The target is a helix-turn-helix protein.

Target sequence: MPHSAMRSTFERIVINQFTPLHCAQAREMLGWSLDCLSEQSGVSVPAIERFEAKEPVRDVTRLALAYSLEAQGLVFFPGFSPGRGGNVRGTTPDPMGREDFALIE

Starting binder: QTLKEAISLTFDQVKDFIKDLEEDDDGEDEEKAKKKVLRIAEELQEKYLKGELTEDSIDEAKDIGEKNTKGNESLNEIISFLVTMLLNYLKIFQ

Folding the sequences together gives this model.
Amino acid sequence: MPHSAMRSTFERIVINQFTPLHCAQAREMLGWSLDCLSEQSGVSVPAIERFEAKEPVRDVTRLALAYSLEAQGLVFFPGFSPGRGGNVRGTTPDPMGREDFALIE
Amino acid sequence: QTLKEAISLTFDQVKDFIKDLEEDDDGEDEEKAKKKVLRIAEELQEKYLKGELTEDSIDEAKDIGEKNTKGNESLNEIISFLVTMLLNYLKIFQ
């Protein structure tokens, strides 16, 4: 089980690299509606809309979005549209392990 | 512009985390494993910056890391993180 400080480090990297534009582009690439992303991530549609509008959301909410999209084979690098990582999923830690998991918006 | 900077910053954050890991009371073996993982990260970063990174070199680093960090979950997760990031990078950009 990863050390708490190590998880925080990995989460910070993802939060800095996964952007609102990535989220919208990922949905388009997957053919997903807001409702589909909401079901897959556990994030409410209004929170997804706030995130894509560059409005504040909780870190756990951002991580849940990135994690669910990475489960579909997408990876996120700054300055580029989402990539397809093949057989290797992205590096976002599972948000279920967080103390604030229940606060996903 | 931003990709090279982001990956290099990611390496720096991970290396700083390795350096800051506290050892349990089993200091000598843990310190050797920590130094080995730090060297692996430094070598991967150097190959990345020189444009010499290959899938084979990443797989080799993974194998060496796993052999030298057996039983240390934190160090194994660090190796896994770097390997995953770099394999994704190669898949997408080569």

Every structure and binding outcome described here comes from computation rather than experiment.

## Design 1: L3A+F81L+I92A

Three hydrophobic binder residues shrink. Leu3 touches the target's Phe77 and Phe80, Phe81 its Phe10, Ile13 and Thr91, and Ile92 its Val75, Phe77 and Gly83. Owing to these substitutions, the predicted complex weakens sharply. No reliable pose emerges, plausibly because too much nonpolar surface goes at once. The starting binder remains the template, the best design so far and the basis for the next.

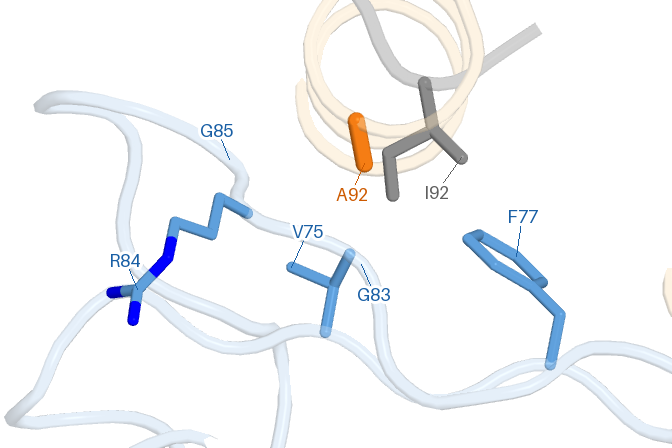
I92A near target Val75, Phe77 and Gly83, with the old side chain gray, the new one orange and target residues blue. These views use one predicted model apiece and draw its polar contacts as dashes; the text follows the consensus of the predictions, so the two can differ.

## Design 2: A6Y

Ala6, in the binder's first helix, rests on target Pro78. With A6Y, predicted binding goes up, and this design becomes the template. Tyrosine keeps that contact and adds target Ile13, Gln17 and Phe77. Bridging the target's helix and loop apparently outweighs the loss of binder Thr10's hydrogen bond to Gln17.

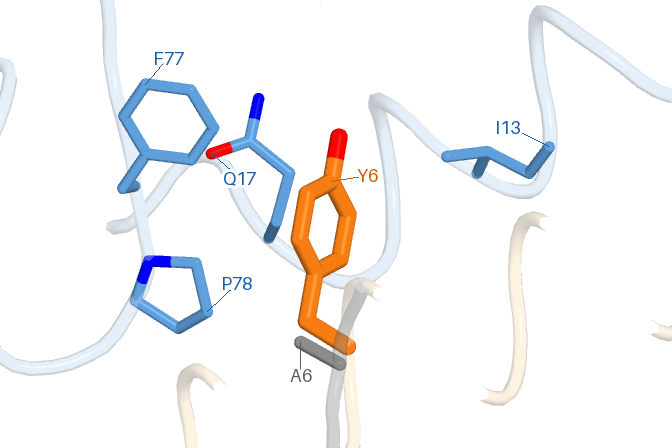
A6Y with target Ile13, Gln17, Phe77 and Pro78.

## Design 3: F81Y+K91N+F93L

In the binder's fourth helix, Phe81 meets the target's Phe10, Ile13 and Thr91, Lys91 its Gly85, and Phe93 its Phe77 and Phe80. For this variant, modelled association is strongly disfavored relative to the template. Asn91 hydrogen-bonds to the backbone of target Arg84, but Tyr81 loses target Ile13 and Leu93 loses target Phe77. Either loss may matter, despite new packing nearby.

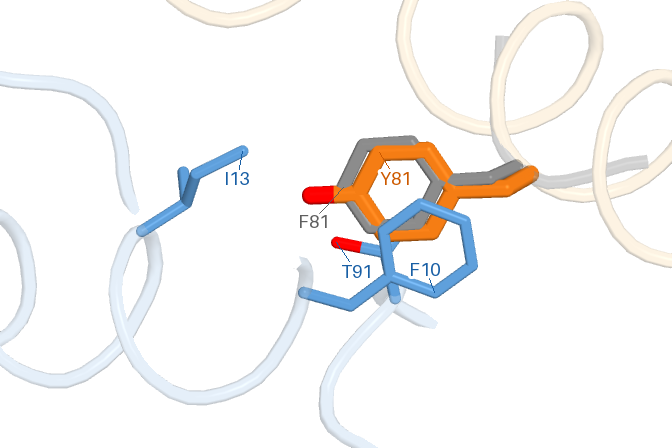
F81Y with target Phe10, Ile13 and Thr91.

## Design 4: Y6V

Binder Tyr6 spans target Ile13, Gln17, Phe77 and Pro78. Carrying Y6V, the binder is predicted to bind far worse than the template. Valine retains only Gln17 and Pro78, suggesting that a short, branched side chain cannot cover the surface the ring does.

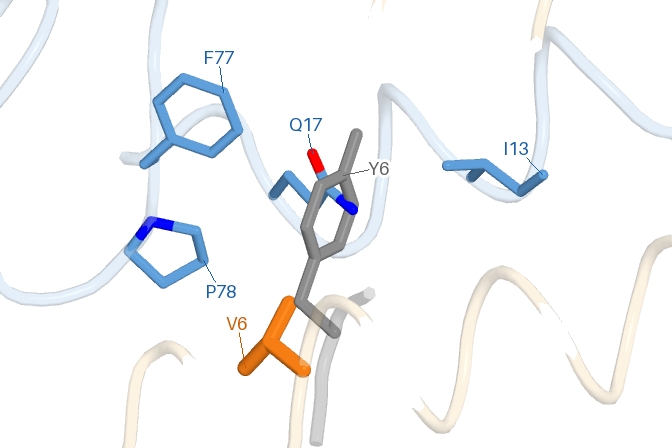
Y6V with target Ile13, Gln17, Phe77 and Pro78.

## Design 5: F81L+Y89I

Binder Phe81 sits among target Phe10, Ile13 and Thr91, while binder Tyr89 grazes target Phe77. As modelled, the pair is a large loss for binding. Ile89 now packs against Phe77, but Leu81 and binder Gln13 both lose Ile13. Poorer coverage of Ile13 is a possible cause, though neither substitution is tested alone.

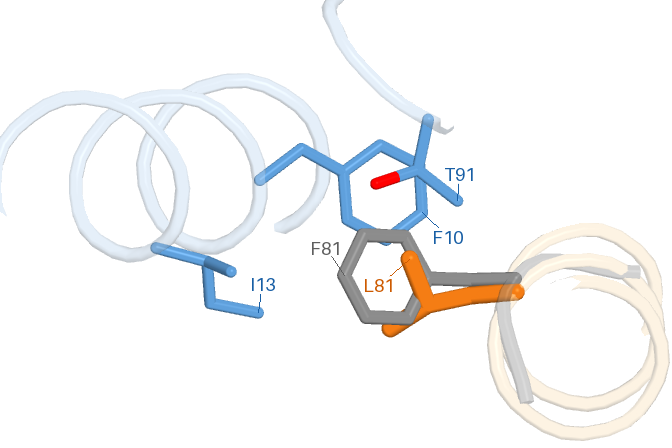
F81L with target Phe10, Ile13 and Thr91.

## Design 6: N88D+Y89F

Binder Asn88 touches target Val75 and Phe77 and hydrogen-bonds to the backbone of target Arg89; binder Tyr89 skims Phe77. This variant's predicted affinity sinks far below the template's, and no dependable pose is found. Aspartate lacks asparagine's hydrogen-bond donor and would bring charge beside nonpolar residues, a likely liability, although Y89F may contribute.

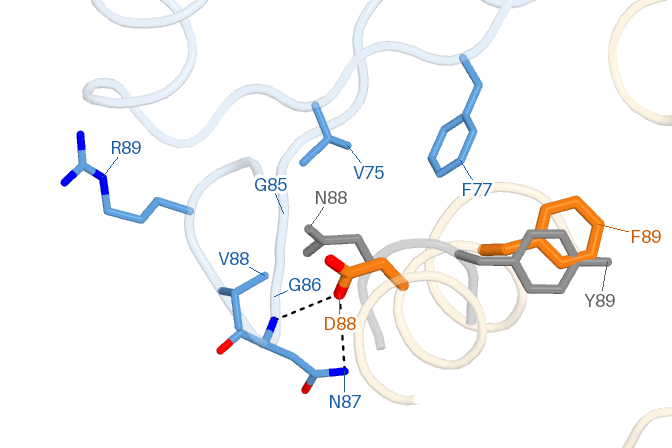
N88D+Y89F near target Val75, Phe77, Val88 and Arg89.

## Design 7: Y6G+L21H

Binder Tyr6 covers target Ile13, Gln17, Phe77 and Pro78; Leu21, in a binder loop, has no steady partner. Owing to these substitutions, the modelled complex weakens greatly. The pose shifts, His21 reaches target Pro2, and Gly6 only brushes Gln17 and Pro78. Losing the ring probably costs packing, and glycine may also loosen the helix.

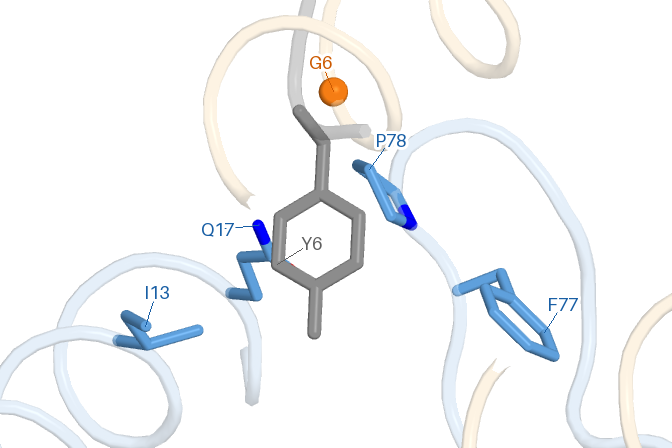
Y6G with target Ile13, Gln17, Phe77 and Pro78.

## Design 8: F17V+K91R

Binder Phe17 lies against target Ala5 and Met6, and binder Lys91 against target Gly85. With F17V+K91R, computed binding goes up, and both enter the template. Val17 contacts target Met6 and Thr9, while Arg91 hydrogen-bonds to target Asn87. The binder's Ser74 also gains Met6, and its Met85 and Tyr89 gain target Phe77, suggesting a closer overall fit.

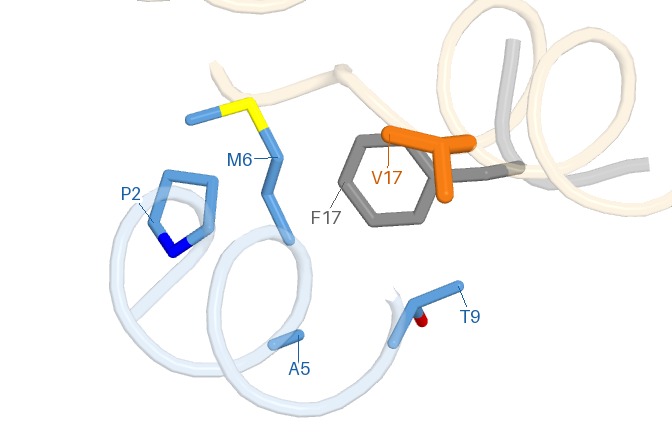
F17V near target Ala5, Met6 and Thr9.

## Design 9: L3F+T10D+E77N

On the binder, Leu3 touches target Phe77 and Phe80, Thr10 grazes target Ile13, and Glu77 meets target Met6. For this variant, predicted association is strongly disfavored relative to the template. Asn77 keeps Met6, Asp10 contacts Ile13 and hydrogen-bonds to target Gln17, and Phe3 trades Phe77 for target Pro78. The pose shifts and binder Tyr6 loses Ile13, Gln17 and Phe77, which may explain the decline.

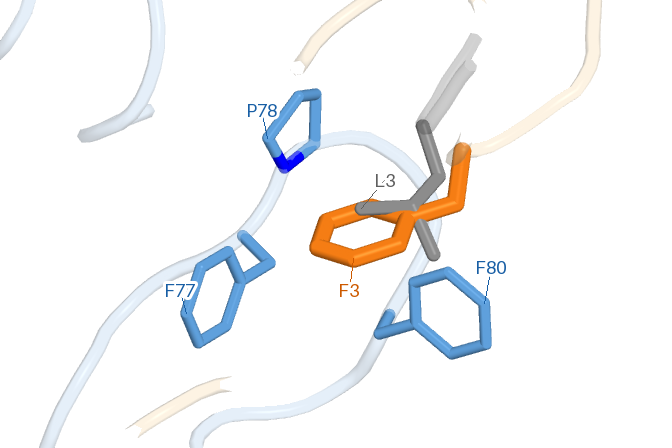
L3F with target Phe77, Pro78 and Phe80.

## Design 10: T84N+M85Y

Binder Thr84 contacts target Val88 and Thr91, and binder Met85 contacts target Phe77. Carrying T84N+M85Y, the binder is expected to bind better than the template and replaces it. Asn84 keeps only Val88, while Tyr85 keeps Phe77 and both touches and hydrogen-bonds to target Gln17. Binder Thr10 regains its bond to Gln17, though binder Tyr6 gives up target Ile13 and Phe77. Tyr85's ring and hydroxyl plausibly suit this partly polar patch.

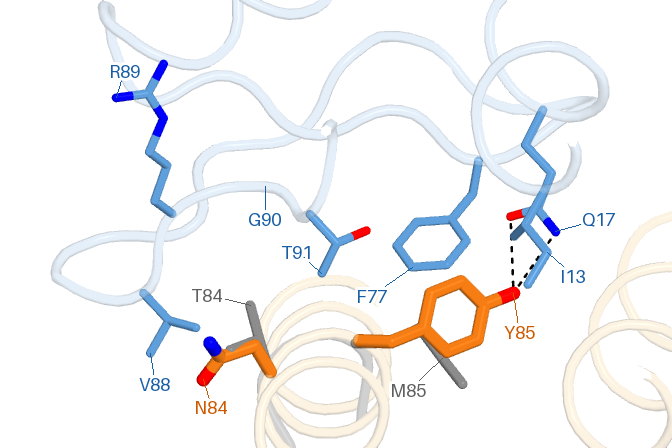
T84N+M85Y near target Gln17, Phe77, Val88 and Thr91.

## Design 11: L3M

Binder Leu3 now nestles against target Phe77, Pro78 and Phe80. As modelled, L3M is a loss for binding. Methionine keeps both rings but misses Pro78, and binder Arg91 loses hydrogen bonds to target Gly85 and Asn87. Branched leucine may fit this loop better than a flexible chain.

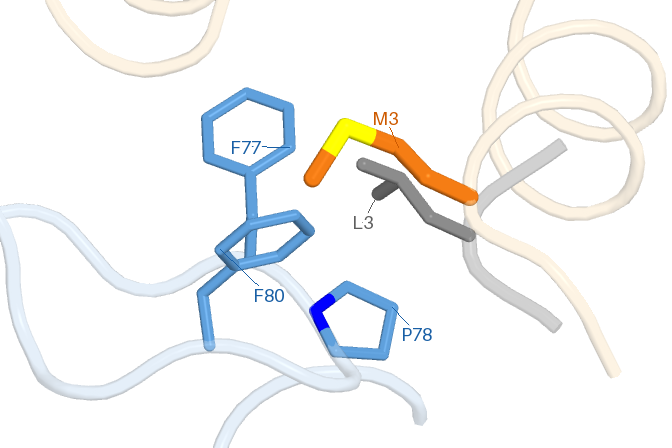
L3M with target Phe77, Pro78 and Phe80.

## Design 12: F81I+L87V+N88I

On the binder, Phe81 meets the target's Phe10, Ile13 and Thr91, Leu87 its Val88, and Asn88 its Val75, Phe77 and Arg89 backbone. This variant's computed affinity falls far below the template's. Without a trustworthy pose, the reasons are conjectural: isoleucine cannot replace asparagine's hydrogen bond, and three new β-branched residues may strain the helix.

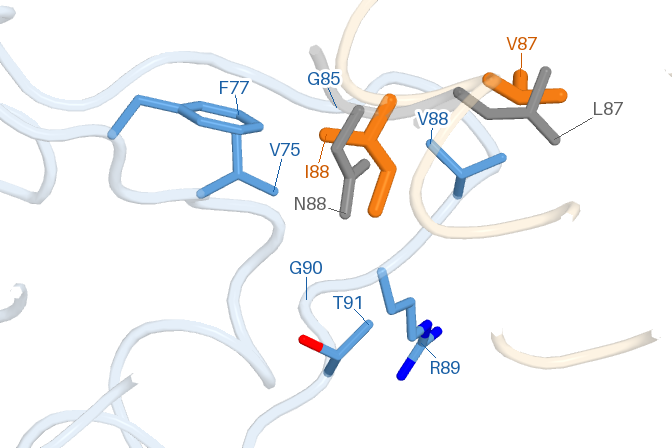
L87V+N88I near target Val75, Phe77, Val88 and Arg89.

## Design 13: V14I+D20E

Binder Val14 just reaches target Ile13, and binder Asp20 makes no lasting contact. With V14I+D20E, the predicted complex holds about as before, and the template is unchanged. Ile14 packs against target Phe10 and Ile13, while Glu20 stays unengaged. Binder Ser74 loses target Met6, perhaps offsetting the added packing.

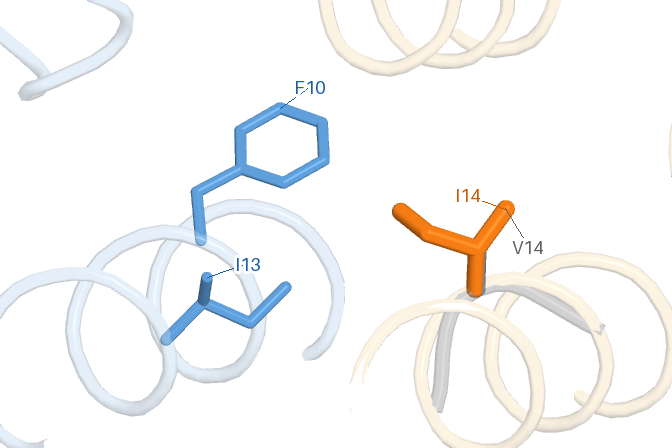
V14I with target Phe10 and Ile13.

## Design 14: Y6N+N84I+Y85A

On the binder, Tyr6 touches the target's Asn16, Gln17 and Pro78, Asn84 its Val88, and Tyr85 its Gln17 and Phe77. With these substitutions, predicted binding drops steeply, leaving no credible pose. Removing both rings around Gln17 is a likely cause, though N84I cannot be excluded.

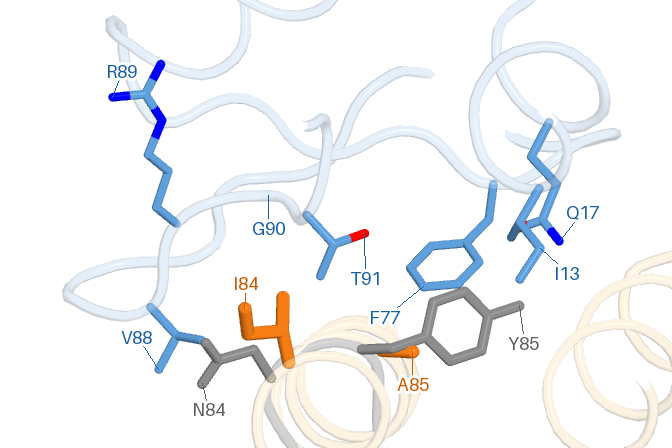
N84I+Y85A, laid onto the template's pose, near target Gln17, Phe77 and Val88.

## Design 15: V14I+I58V+I78T

On the binder, Val14 skims target Ile13, Ile78 contacts target Met6 and Phe10, and Ile58, in the third helix, has no steady target contact. For this variant, modelled association is favored over the template, and all three substitutions carry forward. Ile14 engages Phe10 and Ile13, Thr78 keeps only Phe10, and Val58 stays off the interface. Since V14I brings no gain alongside D20E, the other substitutions may matter, but the contacts do not settle how.

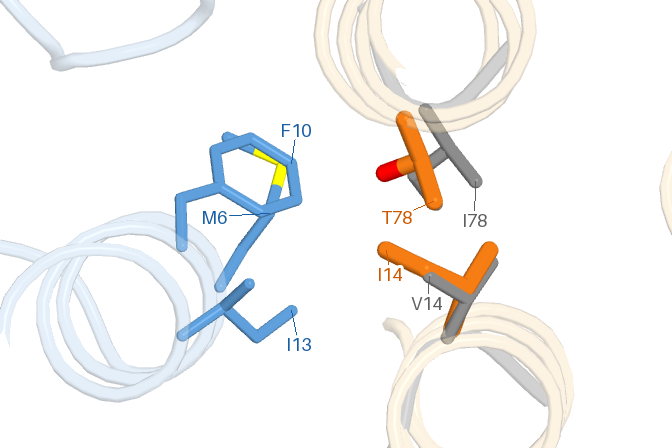
V14I+I78T with target Met6, Phe10 and Ile13.

## Design 16: Y6L

Binder Tyr6 rests on target Asn16, Gln17 and Pro78. Carrying Y6L, the binder is predicted to bind worse than the template. Leucine keeps Gln17 and Pro78 but not Asn16, and binder Thr10 loses its hydrogen bond to Gln17. Hydrophobicity again seems a poor substitute for tyrosine's reach.

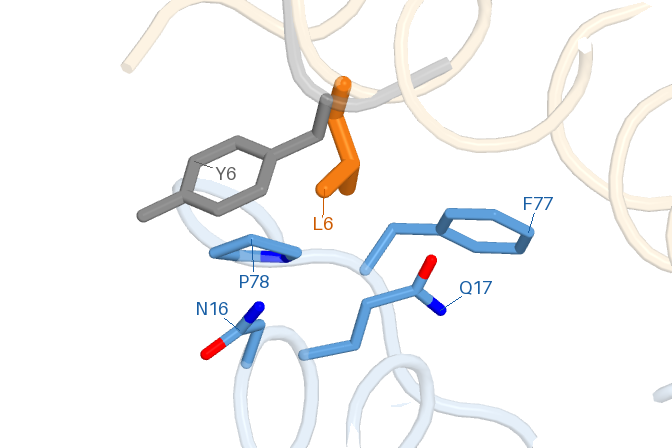
Y6L near target Asn16, Gln17 and Pro78.

## Design 17: E77Q+Y85I+F93Y

Binder Glu77 touches target Met6 and forms a salt bridge with target Arg7. Binder Tyr85 links target Gln17 and Phe77, and binder Phe93 meets target Phe77 and Phe80. As modelled, the trio is a loss for binding. Tyr93 adds hydrogen bonds to the backbone of target Ser81 and Gly83, but Gln77 lacks the salt bridge and Ile85 exchanges Gln17 for target Thr91. The lost polar interactions may outweigh the new ones.

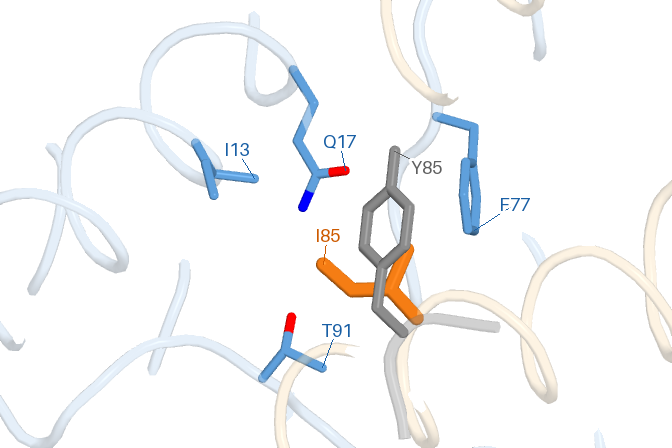
Y85I near target Gln17, Phe77 and Thr91.

## Design 18: T78Q

Binder Thr78 sits against target Phe10. The T78Q variant's predicted affinity sinks far below the template's. Glutamine still touches Phe10, while binder Ile14 loses target Ile13, a small change that hardly explains so large a drop. A long polar side chain may fit poorly where isoleucine and threonine are accommodated.

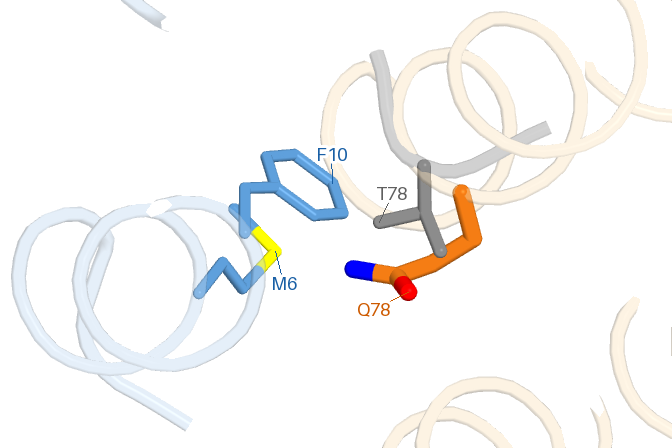
T78Q with target Met6 and Phe10.

## Design 19: S74F+Y89V+R91W

On the binder, Ser74 touches target Met6, Tyr89 meets target Phe77, and Arg91 contacts target Val88 and hydrogen-bonds to target Asn87. Owing to these substitutions, the computed complex weakens greatly. Phe74 adds target Pro2 and His3, Val89 keeps Phe77, and Trp91 moves to target Arg84, Gly85 and Gly86. Binder Leu3 loses target Phe77 and Pro78, so the added bulk may disturb established packing.

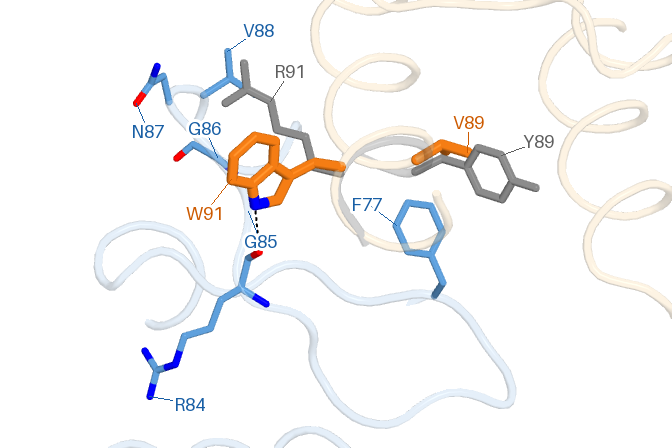
Y89V+R91W near target Phe77, Arg84, Gly85 and Asn87.

## What the target wants

Design 15 is the best overall, with predicted binding far better than the starting binder's. It carries A6Y+V14I+F17V+I58V+I78T+T84N+M85Y+K91R.

Final binder: QTLKEYISLTFDQIKDVIKDLEEDDDGEDEEKAKKKVLRIAEELQEKYLKGELTEDSVDEAKDIGEKNTKGNESLNETISFLVNYLLNYLRIFQ

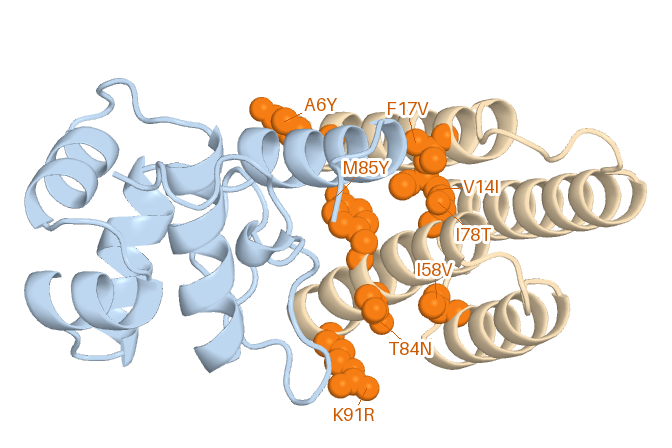
The final complex, with the target pale blue, the binder pale orange and side chains that differ from the start as orange spheres.

The predictions favor a binder whose first and fourth helices cover two nonpolar regions of the target: the helix bearing Met6, Phe10 and Ile13, and the loop bearing Val75, Phe77, Pro78 and Phe80. Single substitutions give the clearest preferences on the binder: a far-reaching tyrosine at position 6, leucine over methionine at 3, and compact threonine over glutamine at 78.

Combined substitutions give more tentative support to binder Phe81 against the target helix, and to large nonpolar residues at 92 and 93 against the loop. They also favor specific polar pairings: binder Tyr85 with target Gln17, Glu77 with target Arg7, Arg91 with target Asn87, and Asn88 with the target backbone, at Val88 in the final model.

The predictions disfavor small or aliphatic residues at binder position 6, and every tested combination that replaces Phe81 or Asn88. They likewise disfavor added bulk that gains new contacts at the expense of those made by binder Leu3 and Tyr6.